The starting design is an antibody Fv modeled against a response regulator from Pedobacter, whose sequence here may cover only one domain.

Target sequence: MRKVLIIEDDIDILNVMTTILKDSYHVLPISSPRQWKNDVEEFQPDIAIIDVHLGDEDGINICRELKSNSKTSHIKLVVTSALVIQPERLKEYCDAYLEKPFEIDNFTEIIEDVQLK

Starting design: VH: EVQLQESGPSLVKPSQTLSLTCSVTGDSITRGPSSWIRKFPGNKLEYMGYINRRGSTSYHPSLKSRISITRDTSKNQYYLQLNSVTTEDTATYYCARNLLEYWGQGTSVTVSS VL: DIVLTQSPATLSVTPGDSVSLSCRASQSVEIFLHWYQQKSHESPRLLIKYAYILNSGIPSRFSGSGSGTDFTLSINSVETEDFGMYFCQQAARKPRTFGGGTKLEIK

Backbone model:
Amino acid sequence: MRKVLIIEDDIDILNVMTTILKDSYHVLPISSPRQWKNDVEEFQPDIAIIDVHLGDEDGINICRELKSNSKTSHIKLVVTSALVIQPERLKEYCDAYLEKPFEIDNFTEIIEDVQLK
Amino acid sequence: EVQLQESGPSLVKPSQTLSLTCSVTGDSITRGPSSWIRKFPGNKLEYMGYINRRGSTSYHPSLKSRISITRDTSKNQYYLQLNSVTTEDTATYYCARNLLEYWGQGTSVTVSS
Amino acid sequence: DIVLTQSPATLSVTPGDSVSLSCRASQSVEIFLHWYQQKSHESPRLLIKYAYILNSGIPSRFSGSGSGTDFTLSINSVETEDFGMYFCQQAARKPRTFGGGTKLEIK
């Protein structure tokens, strides 16, 4: 199974995402980005789902760091947000975007599609 | 602010085609699925179907032979076409998006001779 | 099709009462059940998503619980603005289906 890391500080949303993916993917859910570099190194995800707003931390910065490091630039990045974000800003640091609240089918389709890029 | 608005006829004769438009502002229809729901007299809701972000459709099996959901991304609109209507298709029709968080006002359609 | 059975069909209460509305699925929908409110001449409004998550802007007197086949929408201290229809909707399997609704009305 492919490996999916989820960084989402809302525990309820994190649980929903995990429940949707657990039958098809090996999922590591984390509610705090404090140790995200270690979490990526130990888990070795194929896909990372990263909320834009992680308390005081900016999820876009995590995406930028992952894309700029040759050891992690292969990870497919899905950014999630409750706000509409300009698409041209997203292309430089993520491979797909998921608007909240999300439909189950839309969520799974975005995860499937990002793997084909 | 995301807004949806249905438009189309309020009266359609049996055997004709019902055509409705949902105009969307404040978000792009290419970001997620776009749905049609109807409410019958007696307060019964039916999820008619949707067109997903890829442009592929999913329809309620009872409607599959008669329904078409399409979109025009340049106008940020999506459409319902229901062929061969009968009086049983009399309902209020809603467009809805984003886990059905955003709904139009609904448009009442009567099928009558 | 997954059939959602809502009970009671009608619930008559006085403002200030606390109430529970039931939704039972004909087969498991896990947590993929949502609750909507519809007042007269209004569009439906999403209240609870994924069985228990309160939607943004919904008063905290609303809550949801359950998983699998049995789900409950609870309203602590009903207010006059809460009267109307309540529907559950499952998103676990196609076709998506709605329950028949519960009418919450003033006693």
């Amino acid at each position: 199974m492919r490996k999916v890391l989820i960084i989402e500080d809302d525990i309820d949303i994190l649980n929903v995402m995990t429940t949707i993916l657990k039958d098809s993917y090996h999922v590591l859910p984390i509610s705090s980005p404090r140790q995200w570099k270690n979490d990526v190194e130990e888990f070795q995800p194929d896909i990372a789902i990263i909320d834009v707003h992680l308390g005081d931390e900016d999820g876009i910065n995590i995406c930028r760091e992952l894309k700029s490091n040759s050891k992690t630039s292969h990870i497919k990045l899905v950014v999630t947000s409750a706000l509409v974000i300009q698409p041209e800003r997203l292309k430089e640091y993520c491979d797909a975007y998921l608007e909240k609240p999300f439909e189950i089918d839309n969520f799974t389709e975005i995860i499937e599609d990002v793997q084909l890029k | 602010e995301v807004q949806l608005q249905e438009s189309g006829p309020s009266l359609v004769k049996p055997s004709q085609t019902l055509s409705l438009t949902c105009s969307v502002t404040g978000d792009s229809i290419t970001r997620g699925p776009s749905s049609w729901i109807r409410k019958f007299p007696g307060n019964k809701l039916e999820y008619m179907g949707y067109i997903n972000r890829r442009g592929s459709t999913s329809y309620h099996p009872s409607l599959k032979s008669r329904i078409s959901i399409t979109r025009d991304t340049s106008k940020n609109q999506y459409y319902l076409q229901l062929n061969s209507v009968t009086t049983e298709d009399t309902a209020t029709y809603y467009c809805a998006r984003n886990l059905l968080e955003y709904w139009g006002q609904g448009t009442s359609v009567t099928v009558s001779s | 099709d997954i059939v959602l059975t809502q009970s009671p069909a009608t619930l008559s209460v006085t403002p200030g009462d606390s109430v529970s509305l039931s939704c039972r699925a004909s087969q498991s929908v896990e947590i993929f059940l949502h609750w909507y409110q519809q007042k007269s001449h209004e569009s439906p409004r999403l209240l609870i998503k994924y069985a228990y998550i309160l939607n943004s802007g919904i008063p905290s007197r609303f809550s949801g619980s359950g998983s699998g086949t049995d789900f409950t929408l609870s309203i602590n201290s009903v207010e006059t603005e809460d009267f109307g229809m309540y529907f559950c909707q499952q998103a676990a399997r196609k076709p998506r289906t709605f329950g028949g609704g519960t009418k919450l009305e003033i006693k």

Binding effects are estimated from computed structures, and none has been tested experimentally. Numbering is sequential along each chain. Binder residues are labeled VH or VL, and all others belong to the target.

VL CDR1 and CDR2 lie along the target helix bearing Asp12, Val16 and Ile20 and reach across to Ile104. VH CDR3 covers the loop from Pro101 to Glu103. VL CDR3 and VH CDR2 face an acidic helix carrying Asp105, Glu109, Glu112 and Asp113. Each trial is compared with the baseline, the best design up to that point.

Trial 1 mutates VH arginine 53 to lysine, VH arginine 54 to leucine, VL isoleucine 53 to leucine and VL lysine 94 to serine. The bottom line is much poorer predicted binding. In the baseline, both VH arginines form salt bridges with Asp113, VH Arg54 also pairs with Glu112, VL Ile53 rests on Asp12, and VL Lys94 pairs with Asp105. The variant cannot be placed reliably on the target. Removing positive charge opposite an acidic helix is a plausible cause, although no single mutation can be blamed.

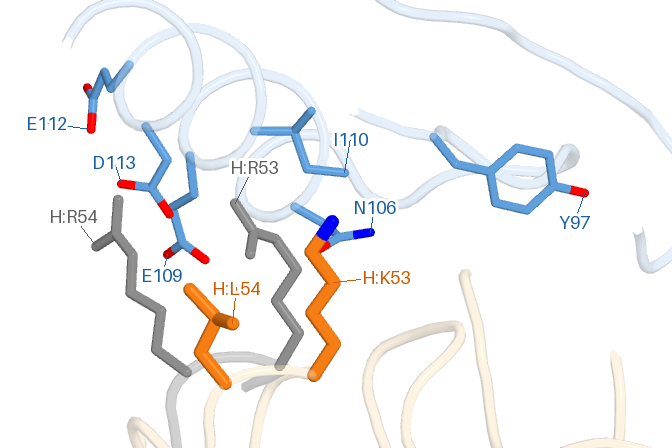
VH arginine 53 to lysine and arginine 54 to leucine, overlaid on the baseline pose near Glu109, Glu112 and Asp113, with old side chains gray, new ones orange and target residues blue. Throughout, dashed lines are the polar contacts of just the one model drawn; some don't hold up in repeat predictions, and the text doesn't count them.

Trial 2 mutates VH glycine 32 to serine, VH asparagine 52 to aspartate, VH leucine 99 to aspartate and VL tyrosine 50 to arginine. Due to these mutations, the modeled interaction is severely undermined. VH Gly32 only grazes Asn106, but VH Asn52 hydrogen bonds to Glu109, VH Leu99 covers Pro101 to Glu103, and VL Tyr50 lies against Val16 and Ile104. No dependable binding mode emerges. The new aspartates would face acidic residues and the arginine a nonpolar patch, and any of these mismatches may contribute.

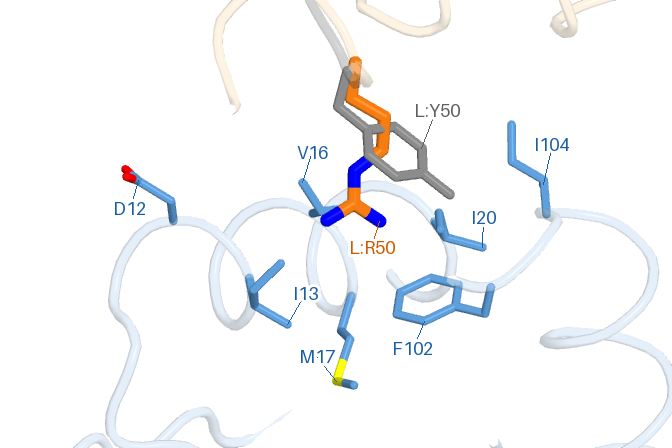
VL tyrosine 50 to arginine, overlaid on the baseline pose near Val16, Phe102 and Ile104.

Trial 3 mutates only VL tyrosine 50 to valine. The predicted effect on binding is strongly detrimental. The tyrosine, in CDR2, spans Val16 and Ile104 and hydrogen bonds to the Phe102 backbone, whereas the variant's placement is uncertain. Valine is hydrophobic but short and has no hydroxyl, so this site probably needs reach, a polar tip or both.

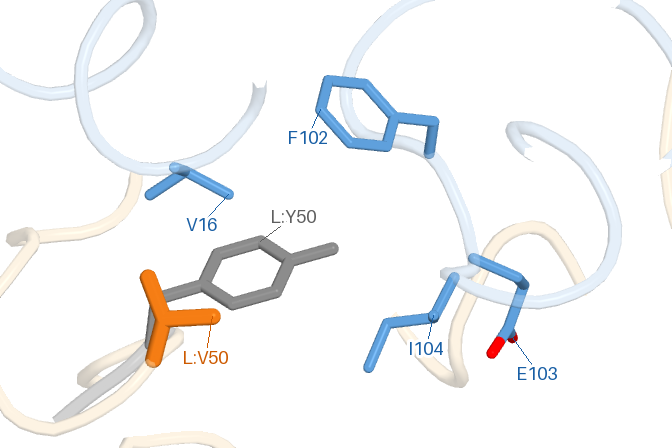
VL tyrosine 50 to valine, overlaid on the baseline pose near Val16, Phe102 and Ile104.

Trial 4 mutates VL tyrosine 52 to histidine. Of the two, baseline and variant, neither is predicted to be the better binder. The tyrosine rests on Asp12 and hydrogen bonds to Asn15, while the histidine hydrogen bonds to Asp12. One polar ring apparently substitutes for another here, and the baseline is retained.

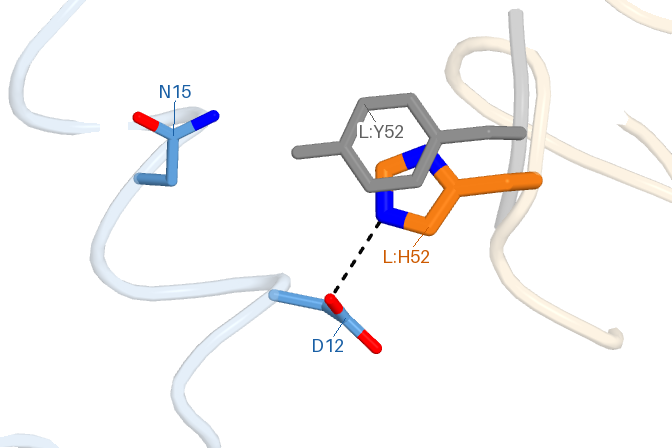
VL tyrosine 52 to histidine, with Asp12 and Asn15.

Trial 5 mutates VH arginine 31 to serine, VH leucine 100 to histidine, VL isoleucine 31 to tryptophan and VL tyrosine 50 to valine. Against the baseline, the variant loses heavily on predicted affinity. VH Arg31 originally contacts Pro87, Tyr97 and the Ile85 backbone, VH Leu100 brushes Glu103, and VL Ile31 sits on Val16 and Thr19. The new contacts cannot be assigned with confidence. Because the valine causes a large loss alone, the result says little about its companions.

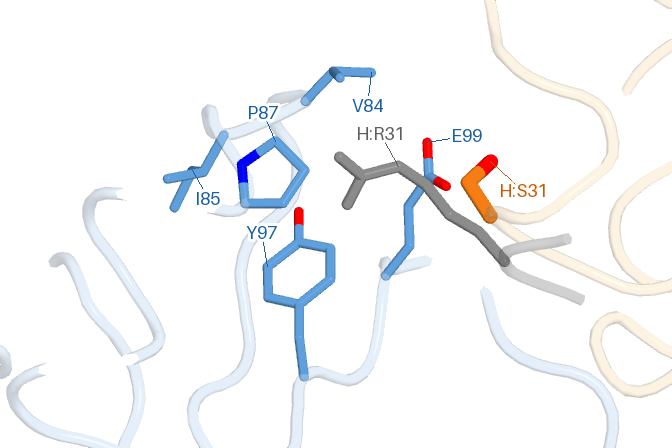
VH arginine 31 to serine, overlaid on the baseline pose near Ile85, Pro87 and Tyr97.

Trial 6 mutates VL lysine 94 to asparagine. For this variant, the computed affinity holds steady. The CDR3 lysine forms a salt bridge with Asp105, which the asparagine scarcely reaches. That bridge may be dispensable because VL Arg96 also pairs with Asp105. The baseline stays.

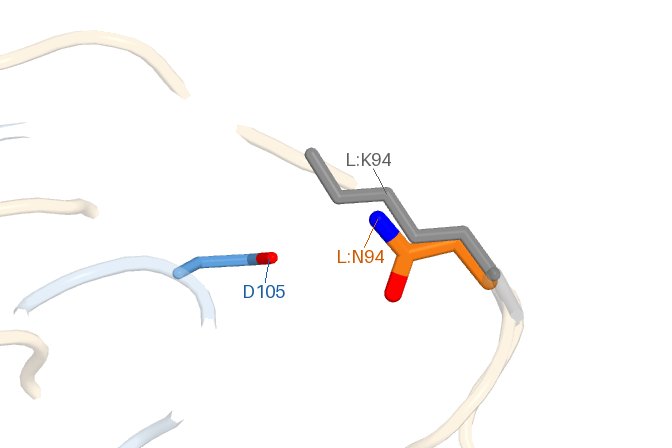
VL lysine 94 to asparagine, with Asp105.

Trial 7 mutates VH asparagine 52 to arginine, VH asparagine 98 to leucine, VH leucine 100 to lysine and VL tyrosine 50 to valine. The bottom line is far weaker expected binding. In the baseline, VH Asn52 and VH Asn98 hydrogen bonds go to Glu109 and the Pro101 backbone, respectively. No reliable complex is obtained for the variant. Positive charges near Glu109 and Glu103 look complementary, but any benefit fails to offset the other mutations, which again include the damaging valine.

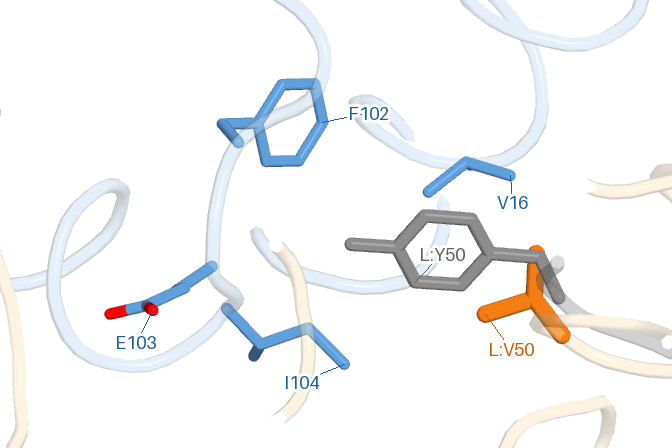
VL tyrosine 50 to valine, with Val16, Phe102, Glu103 and Ile104.

Trial 8 mutates VH arginine 54 to aspartate. Due to this charge reversal, the predicted interaction is greatly weakened. The CDR2 arginine pairs with Glu112 and Asp113 and hydrogen bonds to the Glu109 backbone, while the variant has no well-defined position on the target. A carboxylate among these acids would likely replace attraction with repulsion.

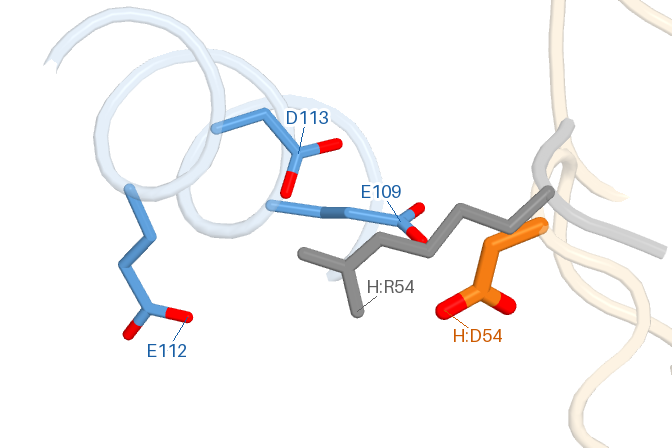
VH arginine 54 to aspartate, with Glu109, Glu112 and Asp113.

Trial 9 mutates VH arginine 53 to glutamine, VH leucine 99 to asparagine, VH glutamate 101 to tyrosine and VL tyrosine 50 to methionine. The modeled effect on binding is highly detrimental. The mutations remove the charge with which VH Arg53 meets Asp113 and replace three side chains that contact the Pro101 to Glu103 loop. The resulting arrangement is too uncertain to interpret. Less nonpolar cover from VH position 99 and the loss of the VL Tyr50 ring are both plausible contributors.

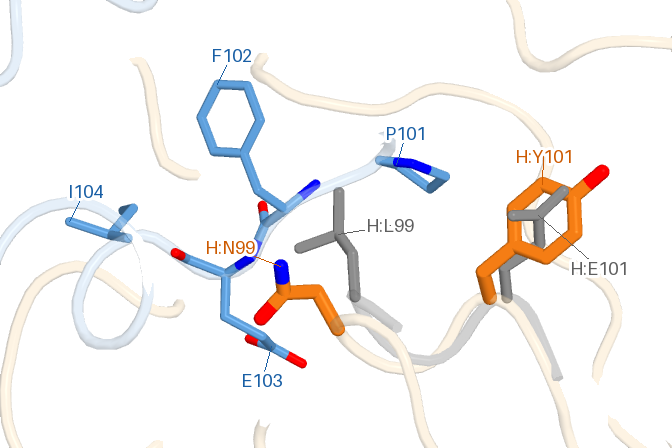
VH leucine 99 to asparagine and glutamate 101 to tyrosine, overlaid on the baseline pose near Pro101, Phe102 and Glu103.

Trial 10 mutates VL alanine 91 to valine. Of the two designs, the better predicted binder is the variant. The CDR3 alanine hardly reaches Ile104, whereas valine packs against it, probably filling spare room beside this hydrophobic side chain. VL Glu30 also gains a salt bridge with Lys22. The variant becomes the baseline.

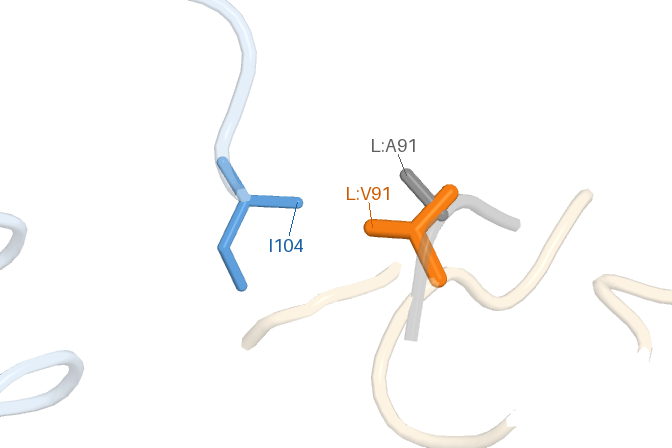
VL alanine 91 to valine, with Ile104.

Trial 11 mutates VL glutamate 30 to aspartate. Against the baseline, the variant ties on predicted affinity. The CDR1 glutamate pairs with Lys22 but also lies near the negative Asp23. The aspartate does neither and only skims Thr19, so the lost attraction and the relieved repulsion may cancel. Glutamate is retained.

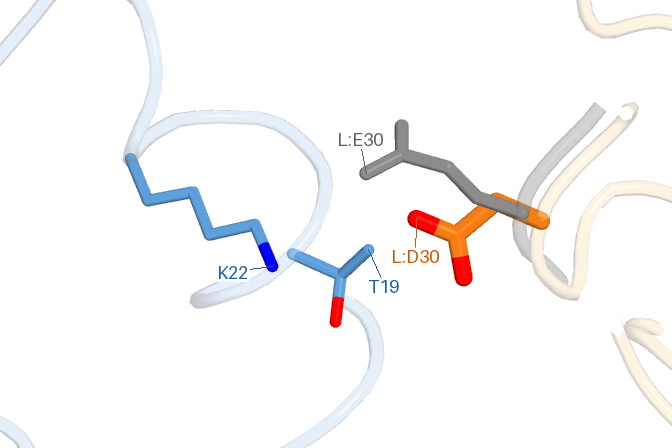
VL glutamate 30 to aspartate, with Thr19 and Lys22.

Trial 12 mutates VH arginine 54 to glycine. For this variant, the computed affinity declines. In the current baseline the arginine lies against Asp113 and forms a salt bridge with it, while glycine makes no persistent contact. The loss is milder than with aspartate, which suggests that removing the positive charge costs less than reversing it, although the two trials use different baselines.

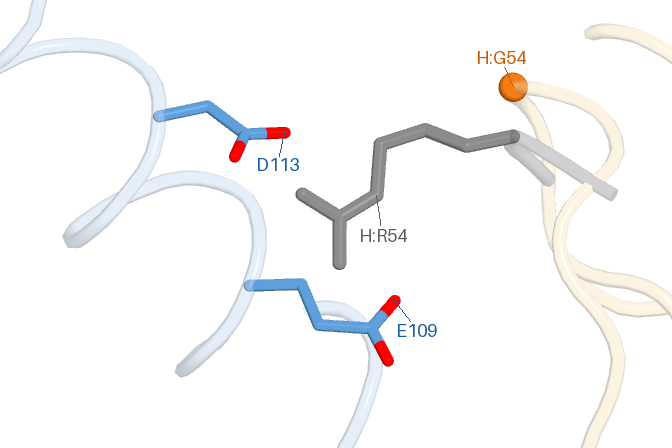
VH arginine 54 to glycine, with Glu109 and Asp113.

Trial 13 mutates VH arginine 31 to serine, this time alone. The bottom line is improved predicted binding. The CDR1 arginine pairs with Glu99 in this baseline, whereas serine makes only marginal contact with Asn106. Elsewhere, VH Asn98 gains a hydrogen bond to the Glu103 backbone. The smaller side chain may let VH settle closer to the target loop, but the contacts do not fully explain the gain. The serine is carried forward.

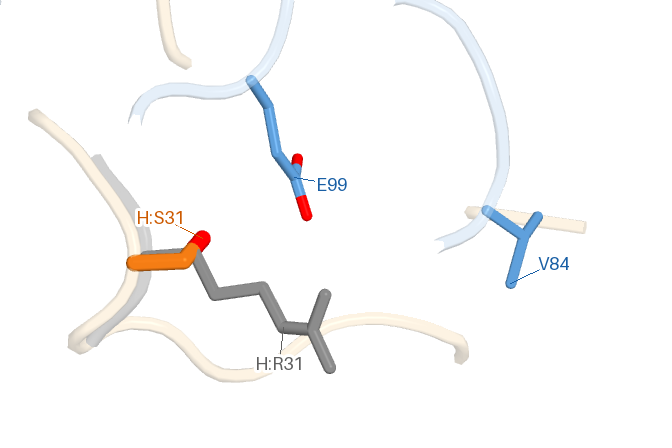
VH arginine 31 to serine, with Val84 and Glu99.

Trial 14 mutates VH proline 33 to serine, VL glutamate 30 to serine, VL phenylalanine 32 to leucine and VL alanine 92 to leucine. Due to these mutations, the modeled interaction is badly undermined. VH Ser33 hydrogen bonds to Glu103 and Asn106, where the proline packs. VL Ser30 gives up the Lys22 salt bridge, and VL Leu32 only grazes Ile20 and Ile104, whereas the phenylalanine covers both and Thr19. VL position 92 stays out of steady contact, and VH Arg53 loses its hold on Asn106 and Ile110. Looser packing across both chains may outweigh the new hydrogen bonds. The baseline stays.

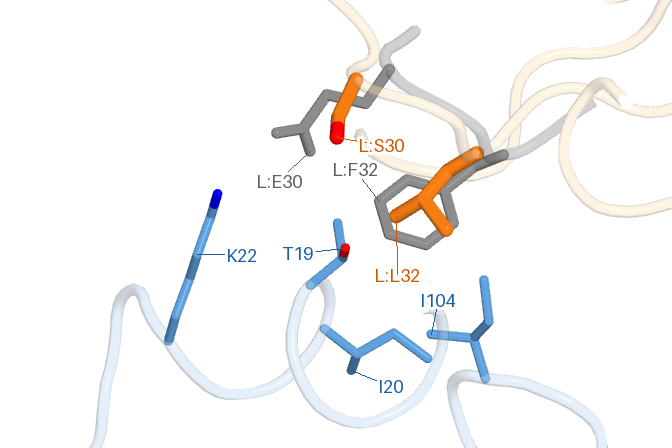
VL phenylalanine 32 to leucine and glutamate 30 to serine, with Thr19, Ile20, Lys22 and Ile104.

Trial 15 mutates VH proline 33 to leucine, VL phenylalanine 32 to leucine, VL asparagine 55 to aspartate and VL arginine 96 to lysine. The predicted effect on binding is favorable. VH Leu33 packs against Glu103 and Asp105, in place of the proline's Glu103 and Asn106. VL Leu32 gives up Ile20 but here stays against Thr19 and Ile104, so its fit seems to depend on the accompanying mutations. VL Lys96 preserves the salt bridges to Glu103 and Asp105, and VL position 55 has no lasting contact before or after. VH Tyr50 now rests on Asp105 and shifts its hydrogen bond from there to Glu109, while VH Asn98 loses its bond to Pro101. Repacking around Asp105 may account for the gain, but no mutation is isolated. All four enter the baseline.

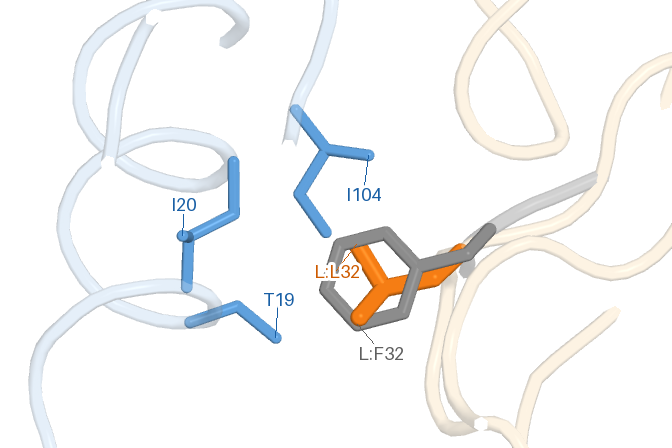
VL phenylalanine 32 to leucine, with Thr19, Ile20 and Ile104.

Trial 16 mutates VH asparagine 98 to isoleucine, VL glutamate 30 to aspartate, VL tyrosine 52 to alanine and VL aspartate 55 to glutamate. Of the two designs, the better predicted binder is the baseline. VL Ala52 forfeits the tyrosine's contacts with Asp12 and Asn15. VL Asp30 keeps the Lys22 salt bridge, VH position 98 trades a faint contact with Glu103 for one with Pro101, and VL position 55 remains disengaged. Elsewhere, VH Leu99 loses Glu103, VL Lys49 loses Pro101, and VL Tyr50 loses a hydrogen bond to the Ile104 backbone. Removing the ring at VL position 52 is a plausible cause, though it is not tested alone.

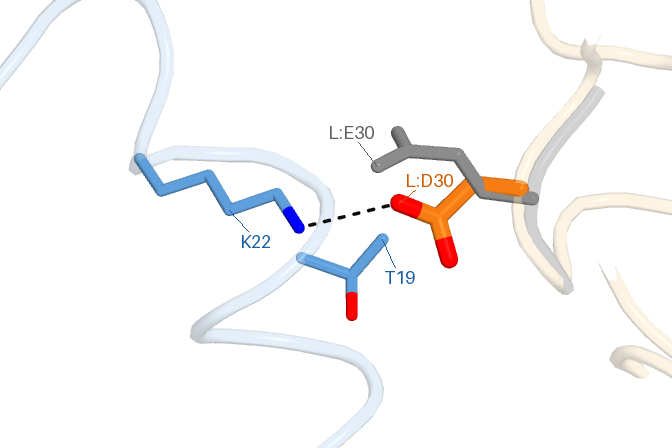
VL glutamate 30 to aspartate, with Thr19 and Lys22.

The best design overall comes from trial 15 and is predicted to bind far better than the starting design, with a confidently modeled interface. It carries VH Ser31 and Leu33 together with VL Leu32, Asp55, Val91 and Lys96.

Final design: VH: EVQLQESGPSLVKPSQTLSLTCSVTGDSITSGLSSWIRKFPGNKLEYMGYINRRGSTSYHPSLKSRISITRDTSKNQYYLQLNSVTTEDTATYYCARNLLEYWGQGTSVTVSS VL: DIVLTQSPATLSVTPGDSVSLSCRASQSVEILLHWYQQKSHESPRLLIKYAYILDSGIPSRFSGSGSGTDFTLSINSVETEDFGMYFCQQVARKPKTFGGGTKLEIK

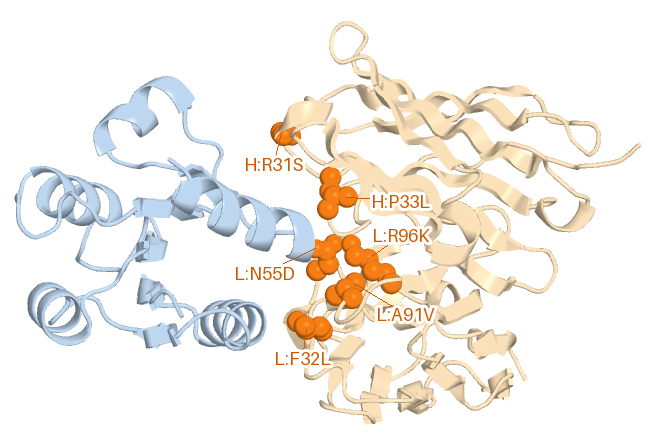
The whole final complex, with the target pale blue, the binder pale orange and side chains that differ from the start as orange spheres.

Against this target, the predictions favor close hydrophobic packing around Val16, Thr19 and Ile104. Tyrosine at VL position 50 covers Val16 and hydrogen bonds to the backbone of Phe102 and Ile104, valine at VL position 91 packs against Ile104, and VL Ile31 and Leu32 complete the patch. VH Leu99 covers the Pro101 to Glu103 loop, with VH Leu33 alongside, although neither is tested singly.

The acidic face favors positive side chains, with VH Arg53 and Arg54 at Asp113 and VL Lys96 at Glu103 and Asp105, while VH Tyr50 and Asn52 supply hydrogen bonds to Glu109. Not every salt bridge appears useful: serine is preferred to arginine at VH position 31, and VL positions 30 and 94 tolerate aspartate and asparagine, respectively. A polar ring, tyrosine or histidine, suits VL position 52 beside Asp12. The predictions argue most clearly against replacing VL Tyr50 with a short aliphatic residue and against removing or reversing the charge of VH Arg54.